Side-chain swaps in a nanobody against an AsnC-family regulator

The starting design is a 116-residue nanobody, modelled against a transcriptional regulator of the AsnC family from Nitrososphaera, possibly just one domain of it. All structures and binding outcomes here come from computation, not from measurement.

Target: MIIVRKVIVLVNTSLGTDGHVAEELRKIEGVKEVYKVRGVYDILVKIEAPDPDKVKEIISSKLRKIDDIRSTITMVVTNDGISALA

Starting nanobody: QVQLVESGGGLVRTGGSLRLSCAASGSTSDILMTKWYRQAPGLQREWIATIFIGGLTVYASSVEGRFTGSRENEETVYLYLNNLEPEDTAVYYCEVYDMRTRESYWGQGTQVTVSS

Backbone model:
Amino acid sequence: MIIVRKVIVLVNTSLGTDGHVAEELRKIEGVKEVYKVRGVYDILVKIEAPDPDKVKEIISSKLRKIDDIRSTITMVVTNDGISALA
Amino acid sequence: QVQLVESGGGLVRTGGSLRLSCAASGSTSDILMTKWYRQAPGLQREWIATIFIGGLTVYASSVEGRFTGSRENEETVYLYLNNLEPEDTAVYYCEVYDMRTRESYWGQGTQVTVSS
């Protein structure tokens, strides 16, 4: 049985780059939804993967390699809610 | 300060549908997400959905496929409850968390009662 892991990544980008970063994010396997937003963050990203190790790989090896990402916070979705990754 | 009002609850038969709303007022400019919970008598409060600014929504597995969240605007979200069963009977609450101030605000709840 494959357990799908769902995370939400909150992304801040360099000024004026959110459109480009959103396009790059959409190219990543496992990225299911990308929203440009206003507020304390610039982009919200929903990632789904078969297991936690794949989620970590997507974030560390692909998402964080995008040059104009200044910071991220990863929130894990479980049946009990949503919380920041420890 | 943020104030929340849930509405849209009521009595509905099994298989029926309801639309709940959560309306925020006050200092709402930095609300990142609105969460929906429910609590049946004698049970622990259960998270059911989170609706982010921008409209992205995530669900607990217990309601995925039957409940749909949507965002009207920065202050108002809806929760569509479909194919309701008696086990969905509960008081439904919304919570907002303001990321800038790190404060949570809760509504007083709206009762949903599903009859057989």

Numbering runs sequentially along each chain, not by an antibody scheme. The nanobody lays its CDR2 across the target's strands: Phe52 rests on target Ile8, Leu44 and Ile82, Leu56 on Ile8 and Tyr35, and Val58 on Ile8 and Val77. Ile53 reaches Val37 in a target loop, and Met33 of CDR1 meets target Met75. From the framework, Trp47 lies against the target's Asn79–Gly81 loop, Ser61 hydrogen-bonds to target Asn79, and Glu64 forms a salt bridge with target Lys6.

Every swap is in the nanobody. Each mutant is made from, and compared with, the parent sequence, meaning the best design up to that point.

Mutant 1. Relative to the parent sequence, Leu56→Pro + Val58→Ser is predicted to weaken the association. Both original side chains cover target Ile8, and the mutant has no reliable pose. Proline constrains the backbone and serine puts a hydroxyl against a greasy surface, so either could be responsible. Neither swap is kept.

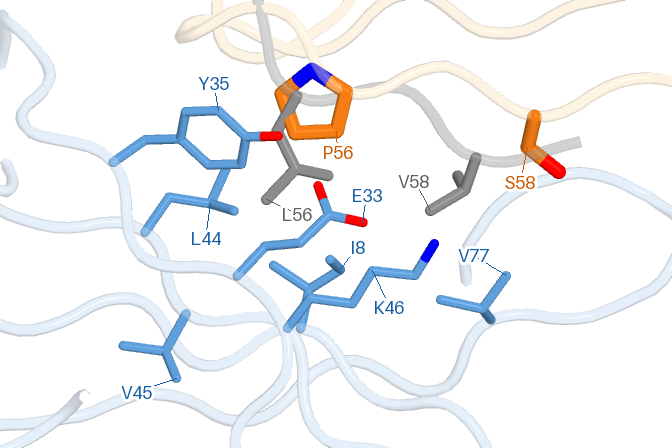
Leu56→Pro + Val58→Ser near target Ile8, Tyr35 and Val77, with old side chains in gray, new ones in orange and target residues in blue. Only one of the repeated predictions is pictured each time, with dashes for its possible hydrogen bonds; a bond that most other predictions lack is treated as absent in the text.

Mutant 2. Between the parent sequence and Leu32→Ile + Leu56→Arg, the better predicted binder is the parent, which stays. Leu32 in CDR1 only grazes target Leu10 and Leu44, while Leu56 sits on target Ile8 and Tyr35. The mutant cannot be placed with confidence. Arginine seems the likelier culprit, bringing positive charge to a hydrophobic patch near target Lys46.

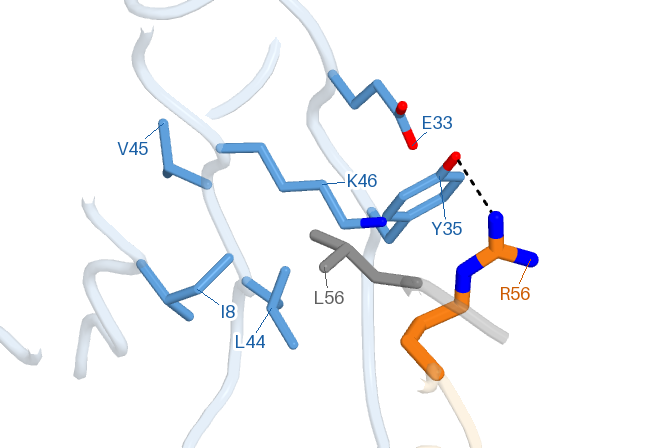
Leu56→Arg among target Ile8, Tyr35, Leu44 and Lys46.

Mutant 3. Gly55→Leu + Arg100→His is computed to destabilize the complex, and is dropped. Gly55 in CDR2 brushes target Tyr35, and Arg100 in CDR3 brushes target Val40. Such light contacts do not explain why the pose becomes uncertain, though glycine may allow a backbone turn that leucine resists.

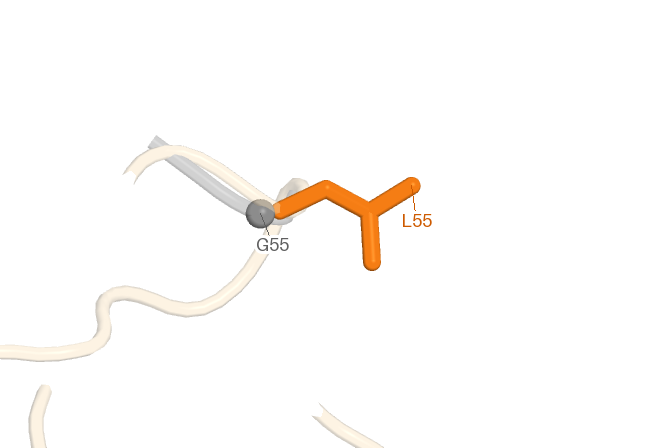
Gly55→Leu, with no target residue close enough to draw.

Mutant 4. For Ile53→Phe + Leu56→Phe, the predicted effect on binding is unfavorable. The parent's branched side chains fit against target Val37 and against target Ile8 and Tyr35, respectively, but the mutant finds no dependable arrangement. Both swaps preserve hydrophobicity, which suggests a problem of shape at one site or both. The parent stands.

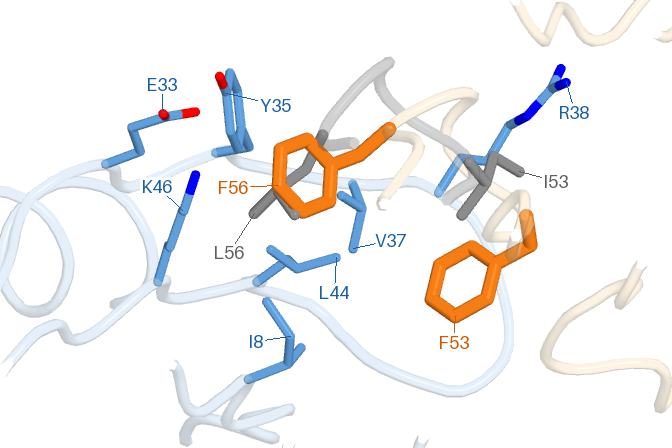
Ile53→Phe + Leu56→Phe beside target Ile8, Tyr35 and Val37.

Mutant 5. Compared with the parent sequence, Ile53→Tyr + Val58→Leu leaves the predicted association about the same. Tyr53 keeps target Val37 and adds Arg38, while Leu58 keeps target Val77 and trades Ile8 for Ile82. Nanobody Leu32 and Glu74 also settle against target Val37 and Arg38, respectively. The new contacts bring no net gain, so the parent remains. A ring can evidently fit at 53, which casts suspicion on Phe56 in mutant 4.

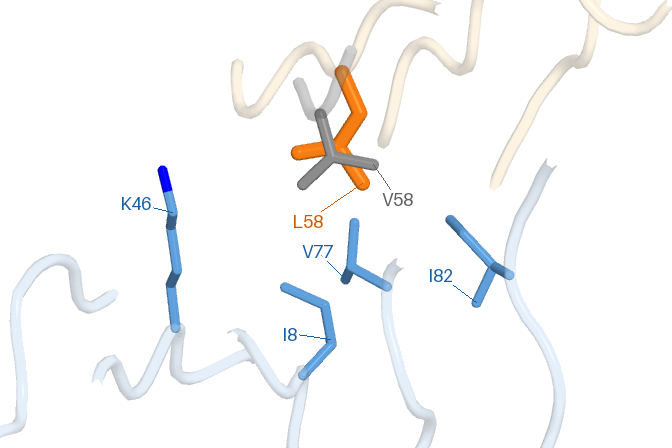
Val58→Leu near target Ile8, Val77 and Ile82.

Mutant 6. Set Thr50→Gly + Phe52→Tyr against the parent sequence, and the parent is expected to bind better. Thr50 skims target Ile82, and Phe52 nestles among target Ile8, Leu44 and Ile82. No trustworthy pose emerges for the mutant. Tyrosine may bury a hydroxyl without a partner, or glycine may loosen the nanobody's strand. Both swaps are discarded.

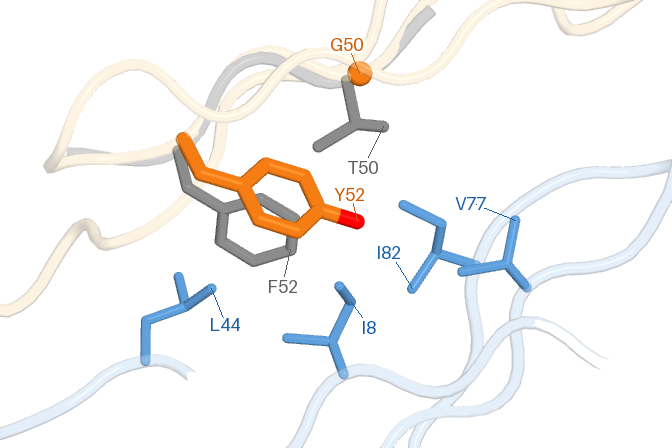
Thr50→Gly + Phe52→Tyr facing target Ile8, Leu44 and Ile82.

Mutant 7. The modelled outcome of Gly54→Met + Leu56→Phe is a less stable complex, so the parent stays. Gly54 lies lightly against target Tyr35 and Val37, next to where Leu56 meets target Ile8 and Tyr35. The mutant's placement is unresolved. Phe56 is again a suspect, but methionine could also crowd the turn at 54.

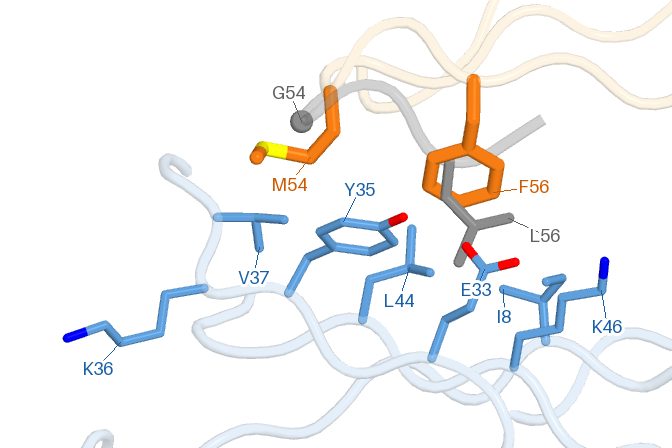
Gly54→Met + Leu56→Phe near target Ile8, Tyr35 and Val37.

Mutant 8. Asp98→Thr is predicted to favor binding, and becomes the parent sequence. This CDR3 position makes no lasting contact with the target before or after, although nanobody Leu56 now packs against target Lys46. The contacts offer no direct explanation. Removing the negative charge may change how CDR3 sits.

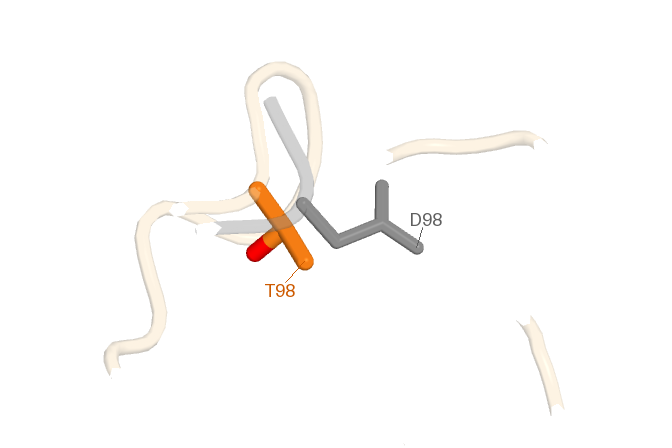
Asp98→Thr, with no target residue within drawing range.

Mutant 9. Relative to the new parent, Asp30→Asn + Gly55→Met weakens the computed association and is set aside. Asp30 in CDR1 is at the fringe of target Val40, and Gly55 at the fringe of target Tyr35. The mutant has no well-defined pose. As in mutant 3, losing glycine may strain the turn, but a second swap clouds the cause.

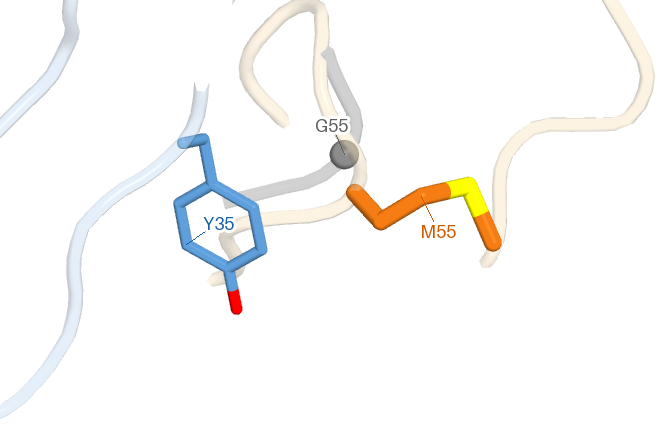
Gly55→Met beside target Tyr35.

Mutant 10. Of the parent sequence and Leu56→Pro + Thr57→Ile, the parent is the far better predicted binder and is retained. Leu56 now spans target Ile8, Tyr35, Leu44 and Lys46, while Thr57 just reaches Lys46. The mutant cannot be positioned reliably. Proline plausibly distorts this stretch of CDR2, though isoleucine may contribute.

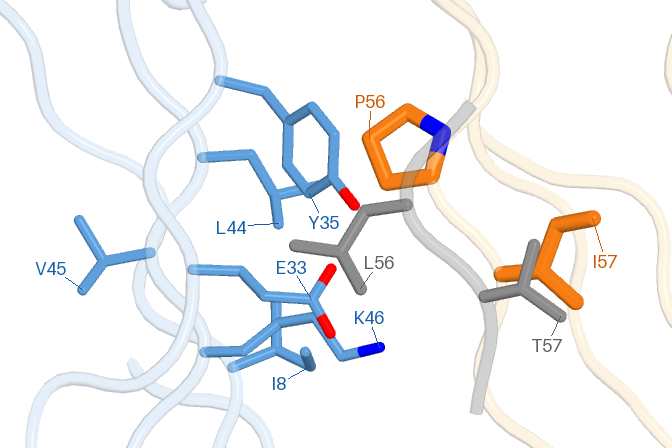
Leu56→Pro + Thr57→Ile near target Ile8, Tyr35, Leu44 and Lys46.

Mutant 11. Gly54→Arg + Leu56→Pro greatly destabilizes the modelled complex, and is not kept. With the pose in doubt, neither Leu56's broad packing nor Gly54's light touch on target Tyr35 and Val37 has a clear replacement. Proline at 56 has now fared poorly with different partners, which implicates it without clearing arginine at 54.

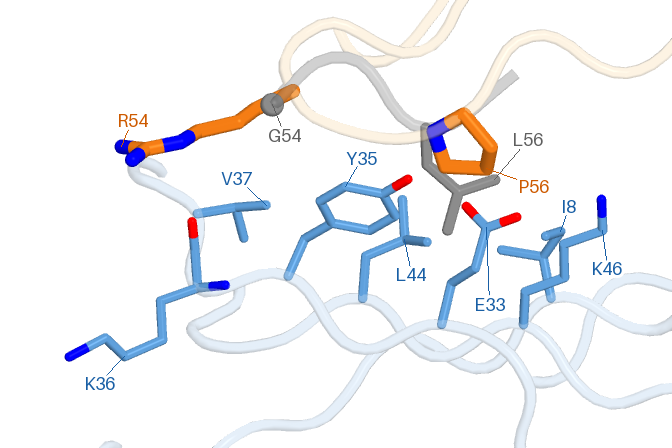
Gly54→Arg + Leu56→Pro alongside target Ile8, Tyr35, Val37 and Lys46.

Mutant 12. For Thr50→Tyr + Met99→Gln, the predicted effect on binding is strongly favorable, and both swaps enter the parent sequence. Tyr50 extends threonine's contact with target Ile82 to Gly81. In CDR3, Met99 lay against target Val40 and Tyr41; Gln99 keeps Val40 and hydrogen-bonds to its backbone. An amide plausibly suits a loop with exposed backbone groups. Elsewhere, nanobody Leu32 meets target Tyr41, Trp47 hydrogen-bonds to the backbone of target Asn79, and Thr57's backbone bonds to target Lys46. Neither swap can claim the gain alone.

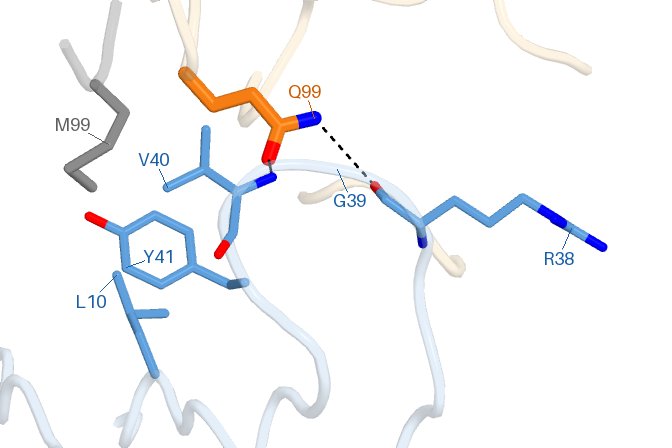
Met99→Gln beside target Gly39, Val40 and Tyr41.

Mutant 13. Against this parent, Arg102→Glu is expected to weaken the association, so arginine stays. Neither side chain holds a steady contact with the target, leaving the loss unexplained by contacts. The charge reversal might act at a distance or reshape CDR3.

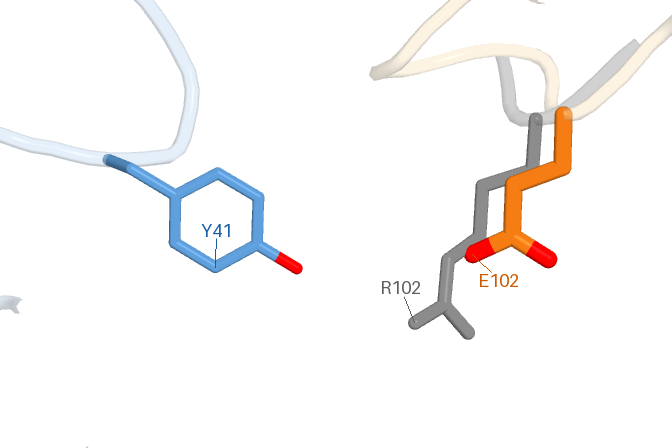
Arg102→Glu with target Tyr41.

Mutant 14. Between Phe52→Val + Val58→Tyr and the parent sequence, the prediction favors the parent by a wide margin, and it remains. Phe52 covers target Ile8, Leu44, Met75 and Ile82, and Val58 covers target Ile8 and Val77. The mutant yields no credible pose. Valine may leave a gap at 52, while tyrosine may overfill a site that accepted leucine.

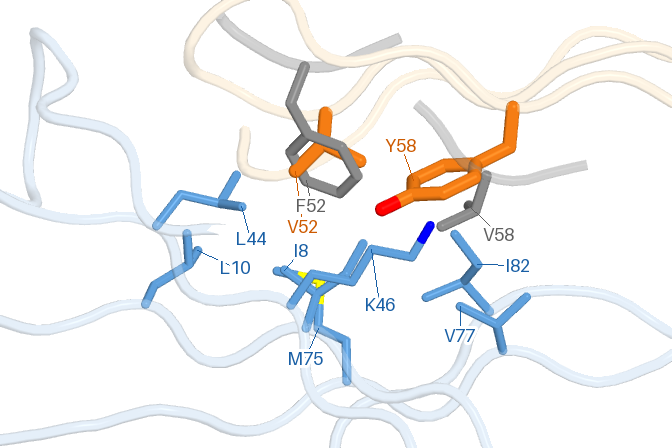
Phe52→Val + Val58→Tyr over target Ile8, Leu44, Met75, Val77 and Ile82.

Mutant 15. Tyr50→Thr + Leu56→Ala leaves the computed stability of the complex essentially unchanged, and the parent stays. Thr50 keeps target Ile82 but loses Gly81, and Ala56 holds only target Tyr35. Nanobody Trp47 loses its bond to target Asn79, while Leu32 gains target Leu10. Leucine's broad packing is thus dispensable here, so earlier trouble at 56 more likely reflects misfit than lost contact. Tolerating Thr50 also hints, without proof, that Gln99 supplied much of mutant 12's gain.

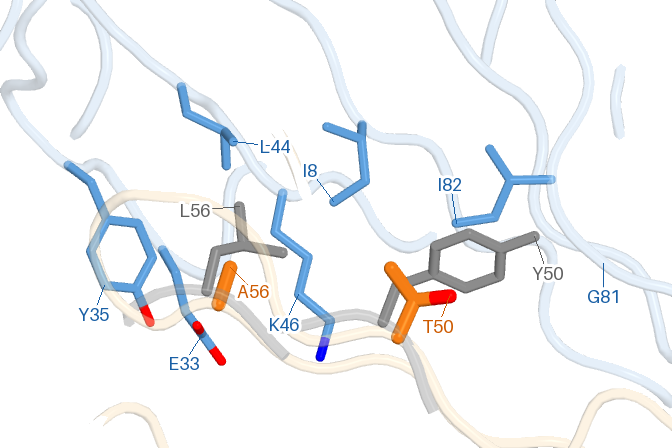
Tyr50→Thr + Leu56→Ala near target Ile8, Tyr35, Gly81 and Ile82.

Mutant 16. Tyr59→His + Arg100→Tyr is modelled as favorable for binding, and both swaps are carried forward. Tyr59 has no persistent target contact, whereas His59 grazes target Lys6. Arg100 only skims target Gly39 and Val40, but Tyr100 packs against them. A flat ring may suit the surface that glycine leaves open, although His59 could share the credit.

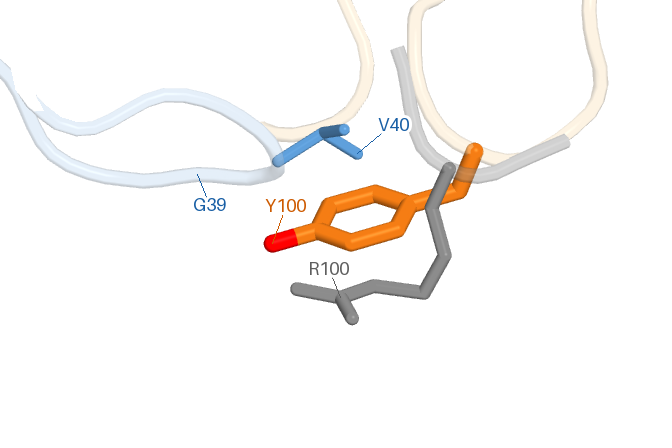
Arg100→Tyr beside target Gly39 and Val40.

Mutant 17. Relative to the parent sequence, Gly54→Phe greatly weakens the predicted association, and is rejected. Glycine makes only glancing contact with target Tyr35 and Val37, yet phenylalanine leaves no convincing pose. This single swap isolates the position. Together with the methionine and arginine results, it suggests that the turn needs glycine's flexibility or lacks room for a large side chain.

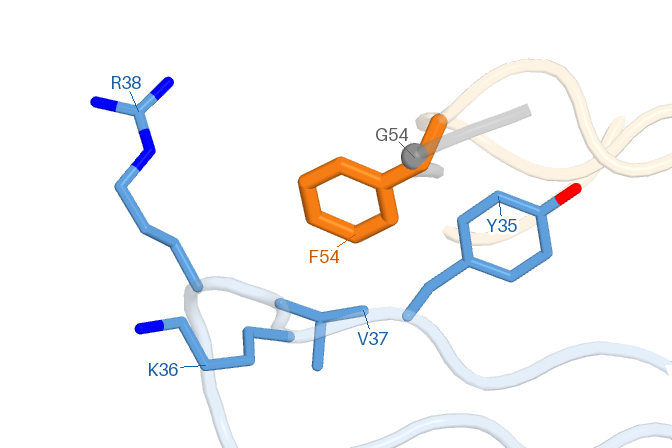
Gly54→Phe next to target Tyr35, Lys36, Val37 and Arg38.

The best design overall is mutant 16, which carries Thr50→Tyr + Tyr59→His + Asp98→Thr + Met99→Gln + Arg100→Tyr. It is predicted to bind far better than the start, with a confidently modelled interface.

Final nanobody: QVQLVESGGGLVRTGGSLRLSCAASGSTSDILMTKWYRQAPGLQREWIAYIFIGGLTVHASSVEGRFTGSRENEETVYLYLNNLEPEDTAVYYCEVYTQYTRESYWGQGTQVTVSS

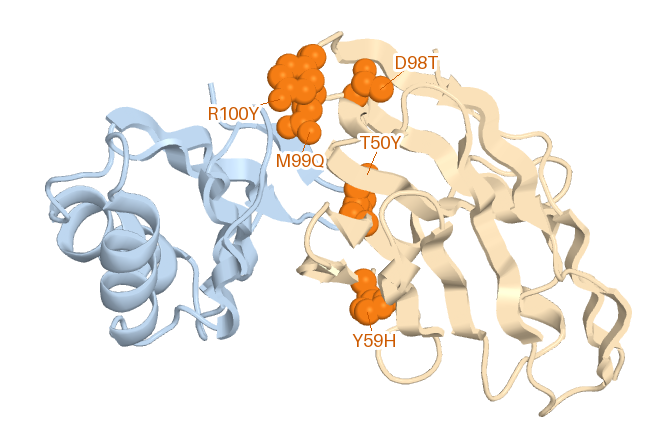
The whole final complex, with the target in pale blue, the nanobody in pale orange and side chains that differ from the start as orange spheres.

For this target, the predictions favor hydrophobic cover over the strand residues Ile8, Leu44, Met75, Val77 and Ile82. The nanobody provides it with phenylalanine at 52, an aliphatic residue at 58, and leucine at 56, although alanine is tolerated there alongside Thr50. Isoleucine or tyrosine at 53 serves for target Val37.

Around that core, the favored design grips the target's loops. Gln99 offers a hydrogen bond to the backbone of target Val40, Tyr100 lays a ring on target Gly39 and Val40, and Leu32 meets target Tyr41. Trp47 packs on the target's Thr78–Gly81 loop and bonds to its backbone, with Tyr50 alongside. The acidic Glu64 pairs with target Lys6, and Thr57's backbone bonds to target Lys46. Away from direct contact, the predictions prefer threonine to aspartate at 98 and arginine to glutamate at 102.

The clearest thing to avoid is a bulky replacement for nanobody Gly54. On the less certain evidence of paired swaps, the predictions also argue against large residues at 55, against proline, arginine or phenylalanine at 56, against replacing Phe52, and against serine or tyrosine at 58.